User: I'd like to learn what makes a nanobody suit one face of a bacterial SMI1/KNR4 family protein. Here are the two sequences.
Target, possibly a single domain of the full protein: MKPTNIESLKEILLRLKIRPDFYSLHGGLPNEAYCVDSSGDSWYVYYSERGQKTGLTKFESESKACTYFLNLITSDSIVMSNLE
Starting nanobody, the first parent sequence: QVQLVETGGGLVQPGGSLKLSCAASGSTFSIFYAGWYRQAPGKQRELVATMVNDRALNSEDSVKGRFTISRDNAKNTVYLQMNSLKPEDTAVYYCNALFKNGDFDDYWGQGTQVTVSS

This is the structural model for those sequences.
Amino acid sequence: MKPTNIESLKEILLRLKIRPDFYSLHGGLPNEAYCVDSSGDSWYVYYSERGQKTGLTKFESESKACTYFLNLITSDSIVMSNLE
Amino acid sequence: QVQLVETGGGLVQPGGSLKLSCAASGSTFSIFYAGWYRQAPGKQRELVATMVNDRALNSEDSVKGRFTISRDNAKNTVYLQMNSLKPEDTAVYYCNALFKNGDFDDYWGQGTQVTVSS
């Protein structure tokens, strides 16, 4: 299963045992979390901290945004050291 | 073309042990995630052990402390050591693997039969 949409991305995150408090799949400004969000026909990936969006990257495809997100969060050593 | 091949299954008496192997071929990437699953006749497939990178996560309650997942990175192979086998462990055992190759490709092996019977 590839992370082609939000549902498949969530299933992979759960399989990898990544803590839910490290991410939001519905955007917003959570404390210290990786986020994916949609607006219009565009998709956005960023890190949320101190009310700010860091590293905001825009995609025209849900599939590309989800794949990028998974690569990003699995490259974070703090996230990958705290699997549940 | 990536392939996962499970070996090591067979017939064993209660209390015995088996070591399953899941060898990955056709990929230049190391296994990022490995899961061992099993399916008995008439039952749903269930997870029994998980490894992410080199970290074996706690075994599932159904096999509590009897099964150990490990890996050999040089052979791109994941193992399941099964001890104190019981008749209820009888099932086809499947290996599932994810590779962190940019697209997170997901593969399943064909399964290997484990039968625990006197």
Where does the nanobody sit, and how far can I trust what you say about it?

Advisor: It sits on a helical face of the target: I12, R15 and L16 on one stretch, T67, L70, N71, T74 and S75 on another, then M80 and S81. Loop residues M1, K2, K17 and N82 to E84 complete the site. So greasy side chains lie beside the positive charges of K2, R15 and K17. Binder residues are numbered straight along the chain, not by an antibody scheme. Nothing here is measured: the structures are modelled, and each verdict on binding is a computed one, resting on how a structure prediction model judged the interface.

User: Start with R55L/K100D/D105H. How do you rate it as a modification to the binder's binding?

Advisor: In the parent sequence, R55 in CDR2 hydrogen-bonds to the backbone of the target's S81. In CDR3, K100 hydrogen-bonds to T74 and S75, and D105 forms a salt bridge with K2. The prediction is neutral, so the parent sequence stays. The binder settles in a different pose, where L55 rests against the target's L16 and M80, D100 only comes near N71, and H105 has no lasting partner. Perhaps the new greasy contact offsets the lost polar ones, but three replacements at once can't be separated.

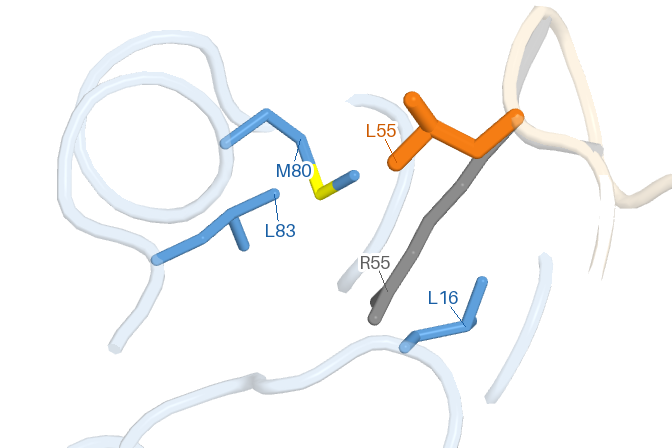
R55L in close-up, with the old side chain gray, the new one orange and the target's L16, M80 and L83 blue; the old binder is laid onto the new pose. Dashes in these pictures mark polar contacts in a single prediction; the text counts only contacts that most of the models share.

User: Can you tell me whether L57M improves or worsens binding to the target?

Advisor: L57, in CDR2, lies against the target's K17. Neither, by prediction: the replacement looks neutral and isn't carried forward. M57 keeps K17 and adds L83, while the binder's F104 picks up T74. Leucine and methionine are both greasy and similar in size, which probably explains the small effect.

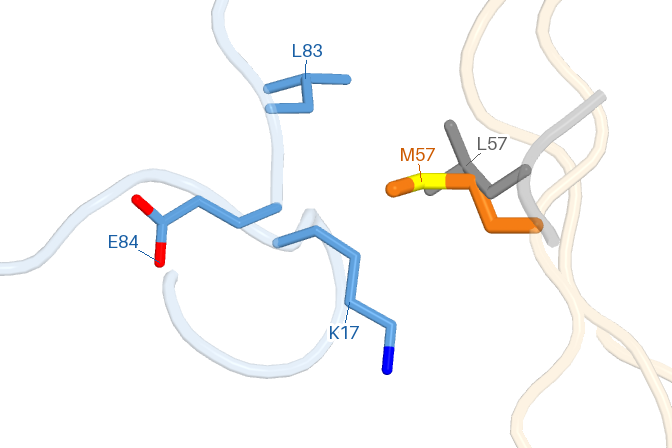
L57M in close-up, with the target's K17, L83 and E84.

User: Does the F32D variant show enhanced affinity over the parent sequence?

Advisor: F32 is a CDR1 residue nestled among the target's L16, T74 and M80. No, its predicted affinity is far lower, and the parent sequence stands. The model can't place D32 with any confidence. The likely reason is that a negative charge replaces an aromatic ring beside greasy L16 and M80.

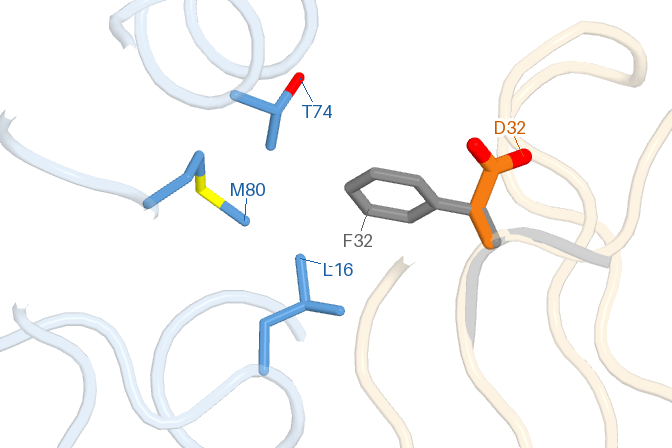
F32D in close-up, with the target's L16, T74 and M80.

User: How do you rate N53E as a modification to the binder's binding?

Advisor: N53 is in CDR2 and has no lasting contact with the target. Beneficial, most likely: the prediction is better, and E53 joins the parent sequence. Yet E53 only grazes the target's M80, so the contacts don't explain the gain.

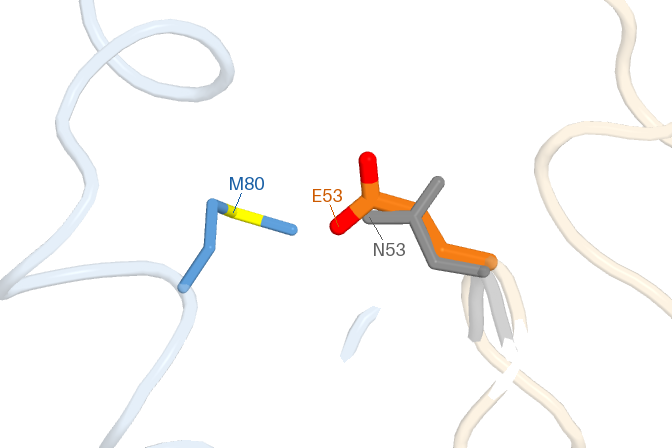
N53E in close-up, with the target's M80.

User: Can you tell me whether V52K improves or worsens binding?

Advisor: V52, also in CDR2, sits against the target's L16 and L83. It worsens binding by a wide margin, according to the prediction, so V52 stays. K52 has no reliable position in the model. A charged side chain probably fits poorly where valine met two leucines.

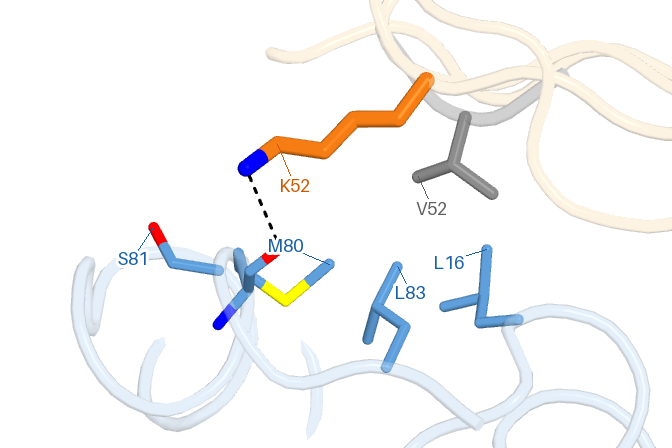
V52K in close-up, with the target's L16, M80, S81 and L83.

User: Does the D106E variant show enhanced affinity?

Advisor: D106, near the end of CDR3, hydrogen-bonds to the backbone of the target's M1, rests against that residue, and forms a salt bridge with R15. No, the predicted affinity is comparable, and the parent sequence is unchanged. E106 reproduces all of those contacts. Both residues carry the same negative charge, which plausibly matters more here than the small difference in length.

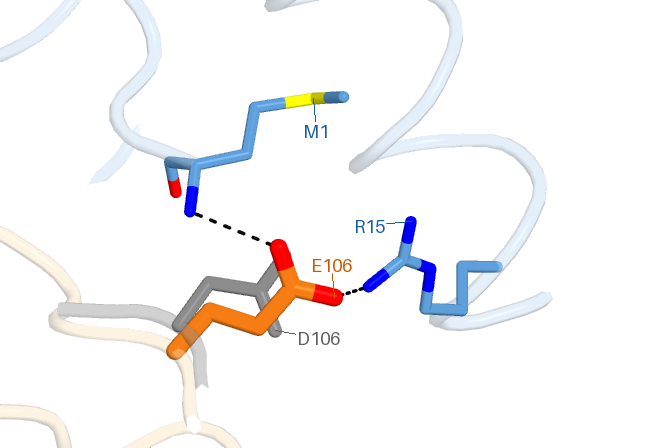
D106E in close-up, with the target's M1 and R15.

User: How do you rate N96S/D103E/D105S, all in CDR3?

Advisor: N96 hydrogen-bonds to the target's R15, D103 lies loosely near K2, P3 and T67, and D105 forms a salt bridge with K2. Harmful, most likely, and strongly so; none of the three is kept. E103 gains a salt bridge with K2 and leans on T67, but S96 is left only near R15 and S105 only near M1. Elsewhere, the binder's R55 loses its packing against S81, and K100 loses hydrogen bonds to S75 and to the backbone of T74. Shorter serines may simply reach less, though the blame can't be divided among the three.

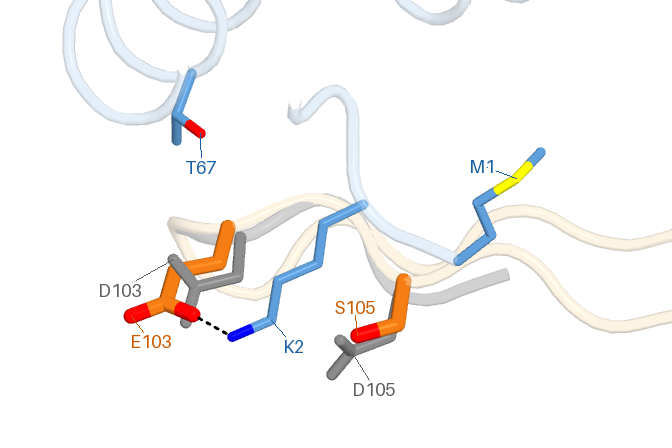
D103E and D105S in close-up, with the target's M1, K2 and T67.

User: Can you tell me whether F104I improves or worsens binding?

Advisor: F104, in CDR3, covers the target's L70 and N71. The prediction is that it worsens binding severely, so F104 remains. I104 still meets L70 but no longer N71. Isoleucine is greasy too, so the loss probably reflects the missing breadth of the aromatic ring.

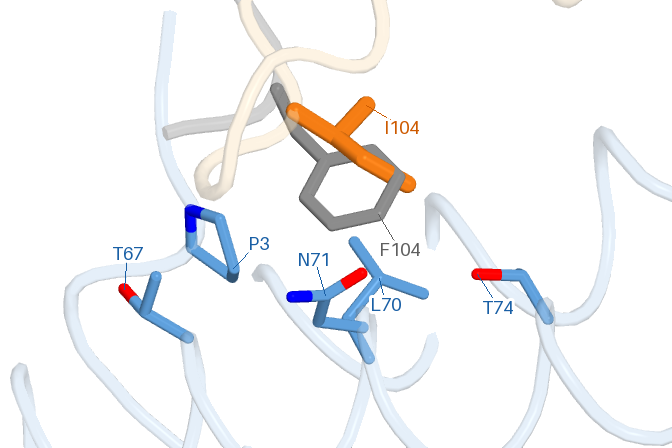
F104I in close-up, with the target's P3, T67, L70, N71 and T74.

User: Does the F32Y variant show enhanced affinity over the parent sequence?

Advisor: In the current parent sequence, F32 rests on the target's L16 and T74. No, the predicted affinity is diminished, plainly but not drastically, and F32 stays. Y32 holds on to L16 and loses T74, while the binder's K100 loses its hydrogen bond to S75. Tyrosine keeps the ring but adds a polar hydroxyl, which may be unwelcome in this greasy spot.

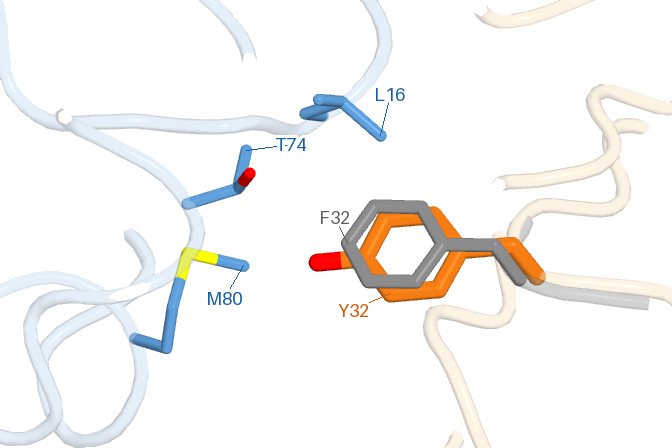
F32Y in close-up, with the target's L16, T74 and M80.

User: How do you rate L57M/D103R/D105Y?

Advisor: L57 now touches the target's K17 and L83, D103 hovers near K2, P3 and T67, and D105 has its salt bridge with K2. Beneficial, most likely: the prediction is better, and all three replacements enter the parent sequence. M57 keeps the same neighbours, while R103 and Y105 both lie against M1. Around them, the binder's T50 reaches K17, the backbone of F104 bonds to that of K2, and D106 shifts its packing from M1 to K2. K100 gives up its hydrogen bond to the backbone of T74. New packing on M1 may outweigh the lost salt bridge, but the round doesn't show which replacement earns the gain.

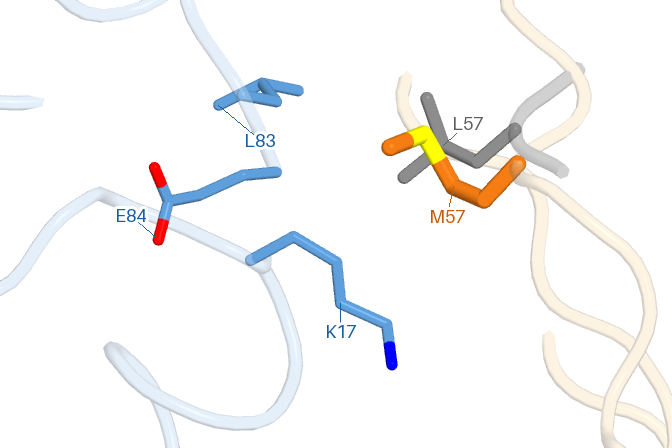
L57M in close-up, with the target's K17, L83 and E84.

User: Can you tell me whether M57L/Y105D/D106E improves or worsens binding?

Advisor: M57 touches the target's K17 and L83, Y105 covers M1, and D106 packs against K2 and forms salt bridges with K2 and R15. It worsens binding, by prediction, and the parent sequence stays. L57 keeps both neighbours, D105 forms a salt bridge with K2, and E106 bonds to R15 and the backbone of M1. K100 also gains contact with T74. However, T50 and E60 of the binder lose K17, and R103 leaves M1 and ends up close to K2. Two positive charges side by side, plus the loss of tyrosine's packing, could account for the drop, though the replacements aren't tested separately here.

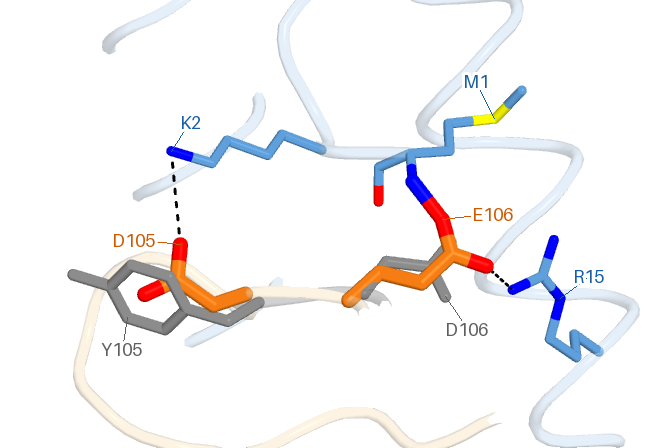
Y105D and D106E in close-up, with the target's M1, K2 and R15.

User: Does the G102D variant show enhanced affinity?

Advisor: G102, in CDR3, uses its backbone to hydrogen-bond to the target's N71. No, the predicted affinity is far lower, and glycine stays. D102 makes no lasting contact. Nearby, R103 swaps M1 for a hydrogen bond to T74, F104 moves onto T4 and S8 and loses its backbone bond to K2, and K100 loses T74. Glycine has no side chain, so a bulkier, charged residue probably disturbs the loop.

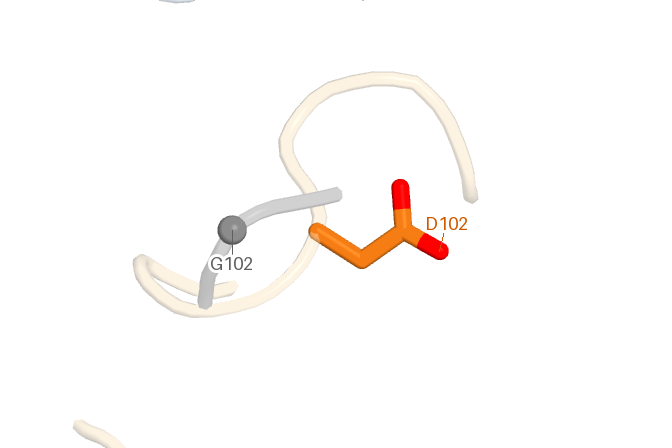
G102D in close-up, with the old binder laid onto the new pose and no target residue close enough to be drawn.

User: How do you rate N101D, right next door?

Advisor: N101 has no lasting contact with the target. Harmful, most likely, and by a large margin, so N101 stays. D101 makes no lasting contact either. Its neighbours change: K100 trades its hydrogen bond to T74's side chain for one to that residue's backbone, R103 leaves M1, and F104 loses its backbone bond to K2. The added negative charge may unsettle the loop, but the contacts don't show how.

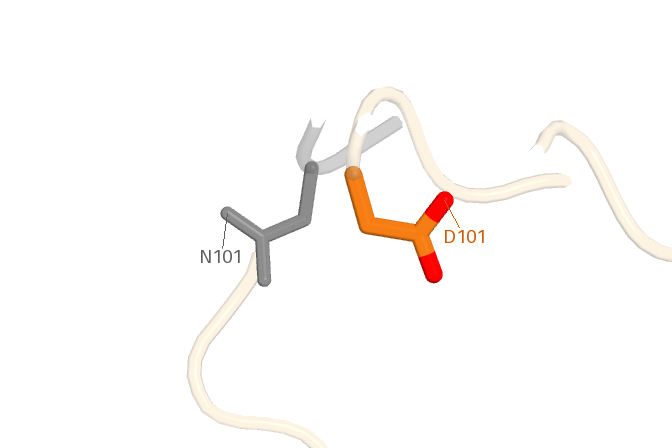
N101D in close-up, with no target residue close enough to be drawn.

User: Can you tell me whether R103V improves or worsens binding?

Advisor: R103 lies against the target's M1. The prediction is much worse binding, so R103 stays. V103 touches K2 instead. The binder's L98 gains R15, but F104 loses N71 and its backbone bond to K2, and Y105 comes away from M1. Valine is much shorter than arginine, which may be why M1 is left uncovered.

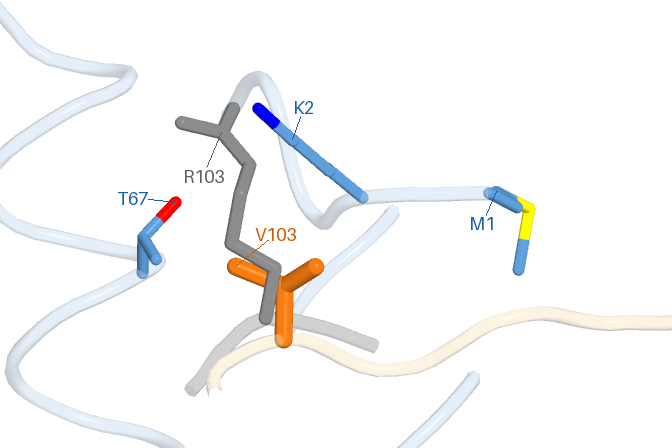
R103V in close-up, with the target's M1, K2 and T67.

User: Does the Y33N variant show enhanced affinity over the parent sequence?

Advisor: Y33, in CDR1, lies across the target's R15 and L16. No, its predicted affinity is greatly diminished, and Y33 stays. The binder takes up a different pose, with N33 hydrogen-bonded to the target's Y68 and resting on L72. Asparagine is small and polar, so it probably can't replace the tyrosine's broad ring.

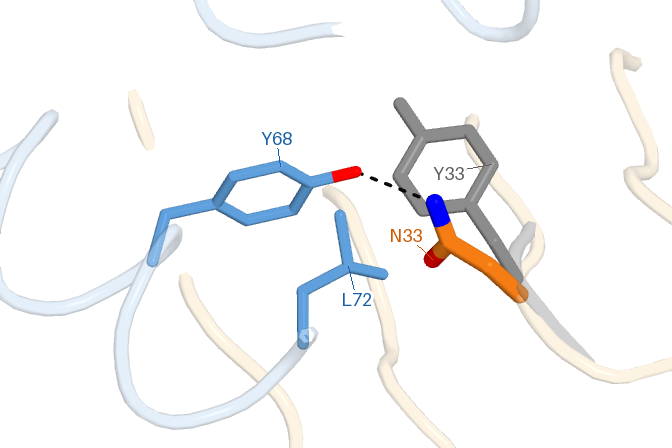
Y33N in close-up, with the old binder laid onto the new pose and the target's Y68 and L72.

User: How do you rate E53T/K100Y/R103W?

Advisor: E53 grazes the target's M80, K100 hydrogen-bonds to T74 and S75, and R103 rests on M1. Harmful, most likely, and heavily so; the parent sequence holds. None of the three new side chains has a trustworthy position. Losing two positive charges and adding two large rings in CDR3 may be too disruptive, but the round can't say which replacement does the damage.

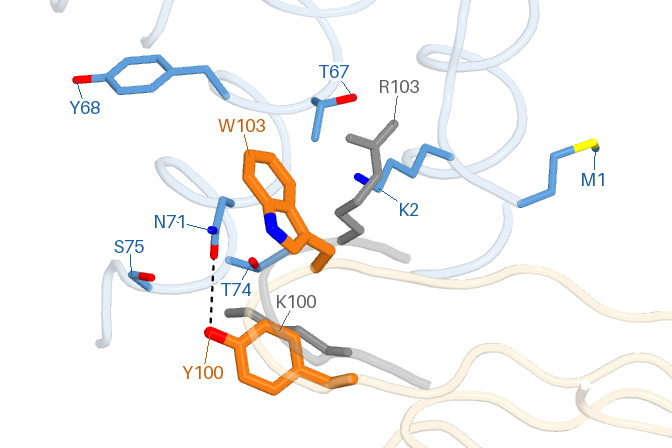
K100Y and R103W in close-up, with the target's M1, K2, T67, Y68, N71, T74 and S75.

User: Can you tell me whether M57I/G102D/R103D improves or worsens binding?

Advisor: M57 touches the target's K17 and L83, G102's backbone bonds to N71, and R103 covers M1. It worsens binding greatly, by prediction, and nothing is carried forward. I57 keeps its neighbours, D102 has no lasting contact, and D103 forms a salt bridge with K2 and leans on T67. D106 gains M1, but T50 and E60 lose K17, and F104 loses its backbone bond to K2. G102D alone is already predicted to be very damaging in this parent sequence, so it may be enough to explain the result; the other two remain unjudged.

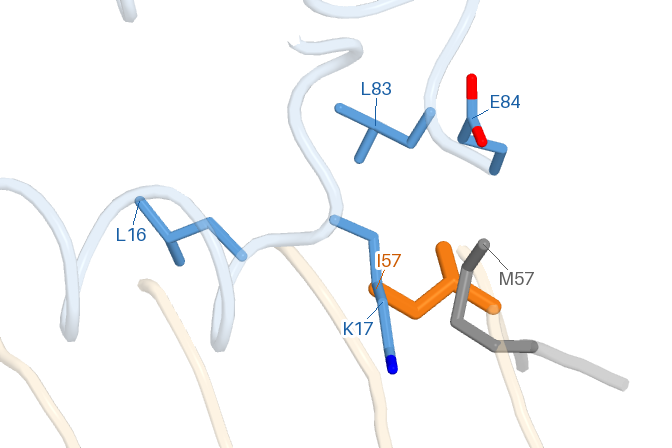
M57I in close-up, with the target's L16, K17, L83 and E84.

User: Does the N96E variant show enhanced affinity?

Advisor: N96 hydrogen-bonds to the target's R15. No, the predicted affinity is far lower, and N96 stays. E96 does form a salt bridge with R15, and K100 and D106 gain contacts with T74's backbone and M1. But R103 and Y105 both leave M1, and F104 loses its backbone bond to K2. A second acid beside D106, which already pairs with R15, may crowd the loop with negative charge.

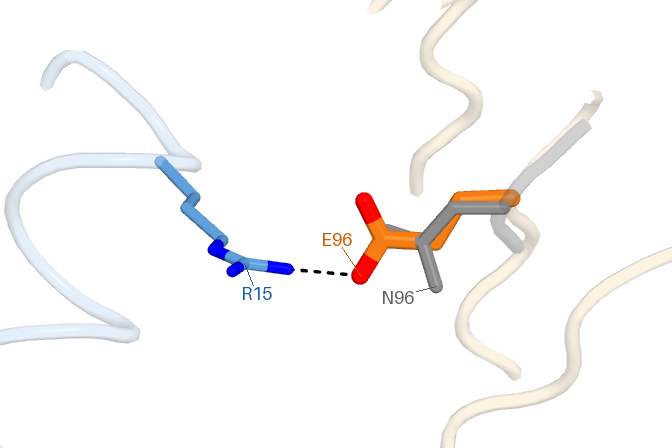
N96E in close-up, with the target's R15.

User: Where does that leave the parent sequence?

Advisor: It is the version from the L57M/D103R/D105Y round, which also carries N53E. Those four replacements separate it from the start, and its binding is predicted to be far better. The modelled interface is only moderately confident, and whether it really binds is unknown.
Final nanobody: QVQLVETGGGLVQPGGSLKLSCAASGSTFSIFYAGWYRQAPGKQRELVATMVEDRAMNSEDSVKGRFTISRDNAKNTVYLQMNSLKPEDTAVYYCNALFKNGRFYDYWGQGTQVTVSS

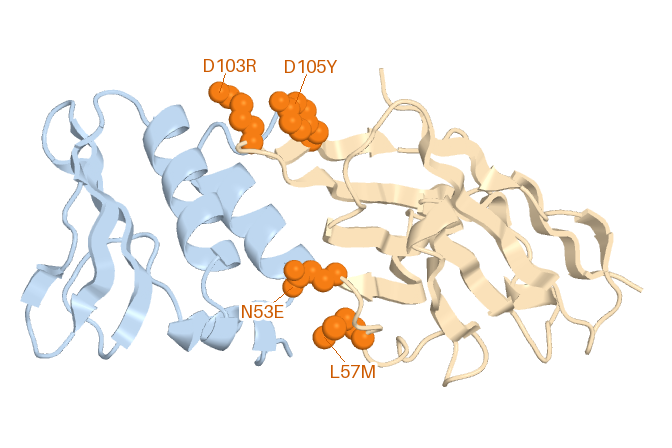
The whole final complex, with the target pale blue, the binder pale orange and the side chains that differ from the start shown as orange spheres.

User: So what does this target want from a binder?

Advisor: The predictions favor a greasy, ring-rich core. Position 32 wants phenylalanine, since tyrosine costs something and aspartate a great deal. Position 33 favors tyrosine over asparagine, 52 favors valine over lysine, and 104 needs phenylalanine's ring, not just any greasy side chain. At 57, leucine and methionine look interchangeable.

CDR3 is less forgiving. The predictions favor asparagine at 96 and 101 and bare glycine at 102. An acid at 106 suits R15, and aspartate and glutamate score alike there when swapped alone. Arginine at 103 with tyrosine at 105 appears to suit M1, and valine at 103 is clearly disfavored, but the share owed to each is unsettled. So are the needs at 55 and 100, which change only in combinations. Glutamate at 53 helps for no visible reason.

What to avoid is charge against L16, M80 and L83, and any side chain at 102. Be wary, too, of chasing salt bridges: new ones to K2 or R15 appear in several variants predicted to be worse. The predictions reward a CDR3 that keeps its contacts together more than any single added bond.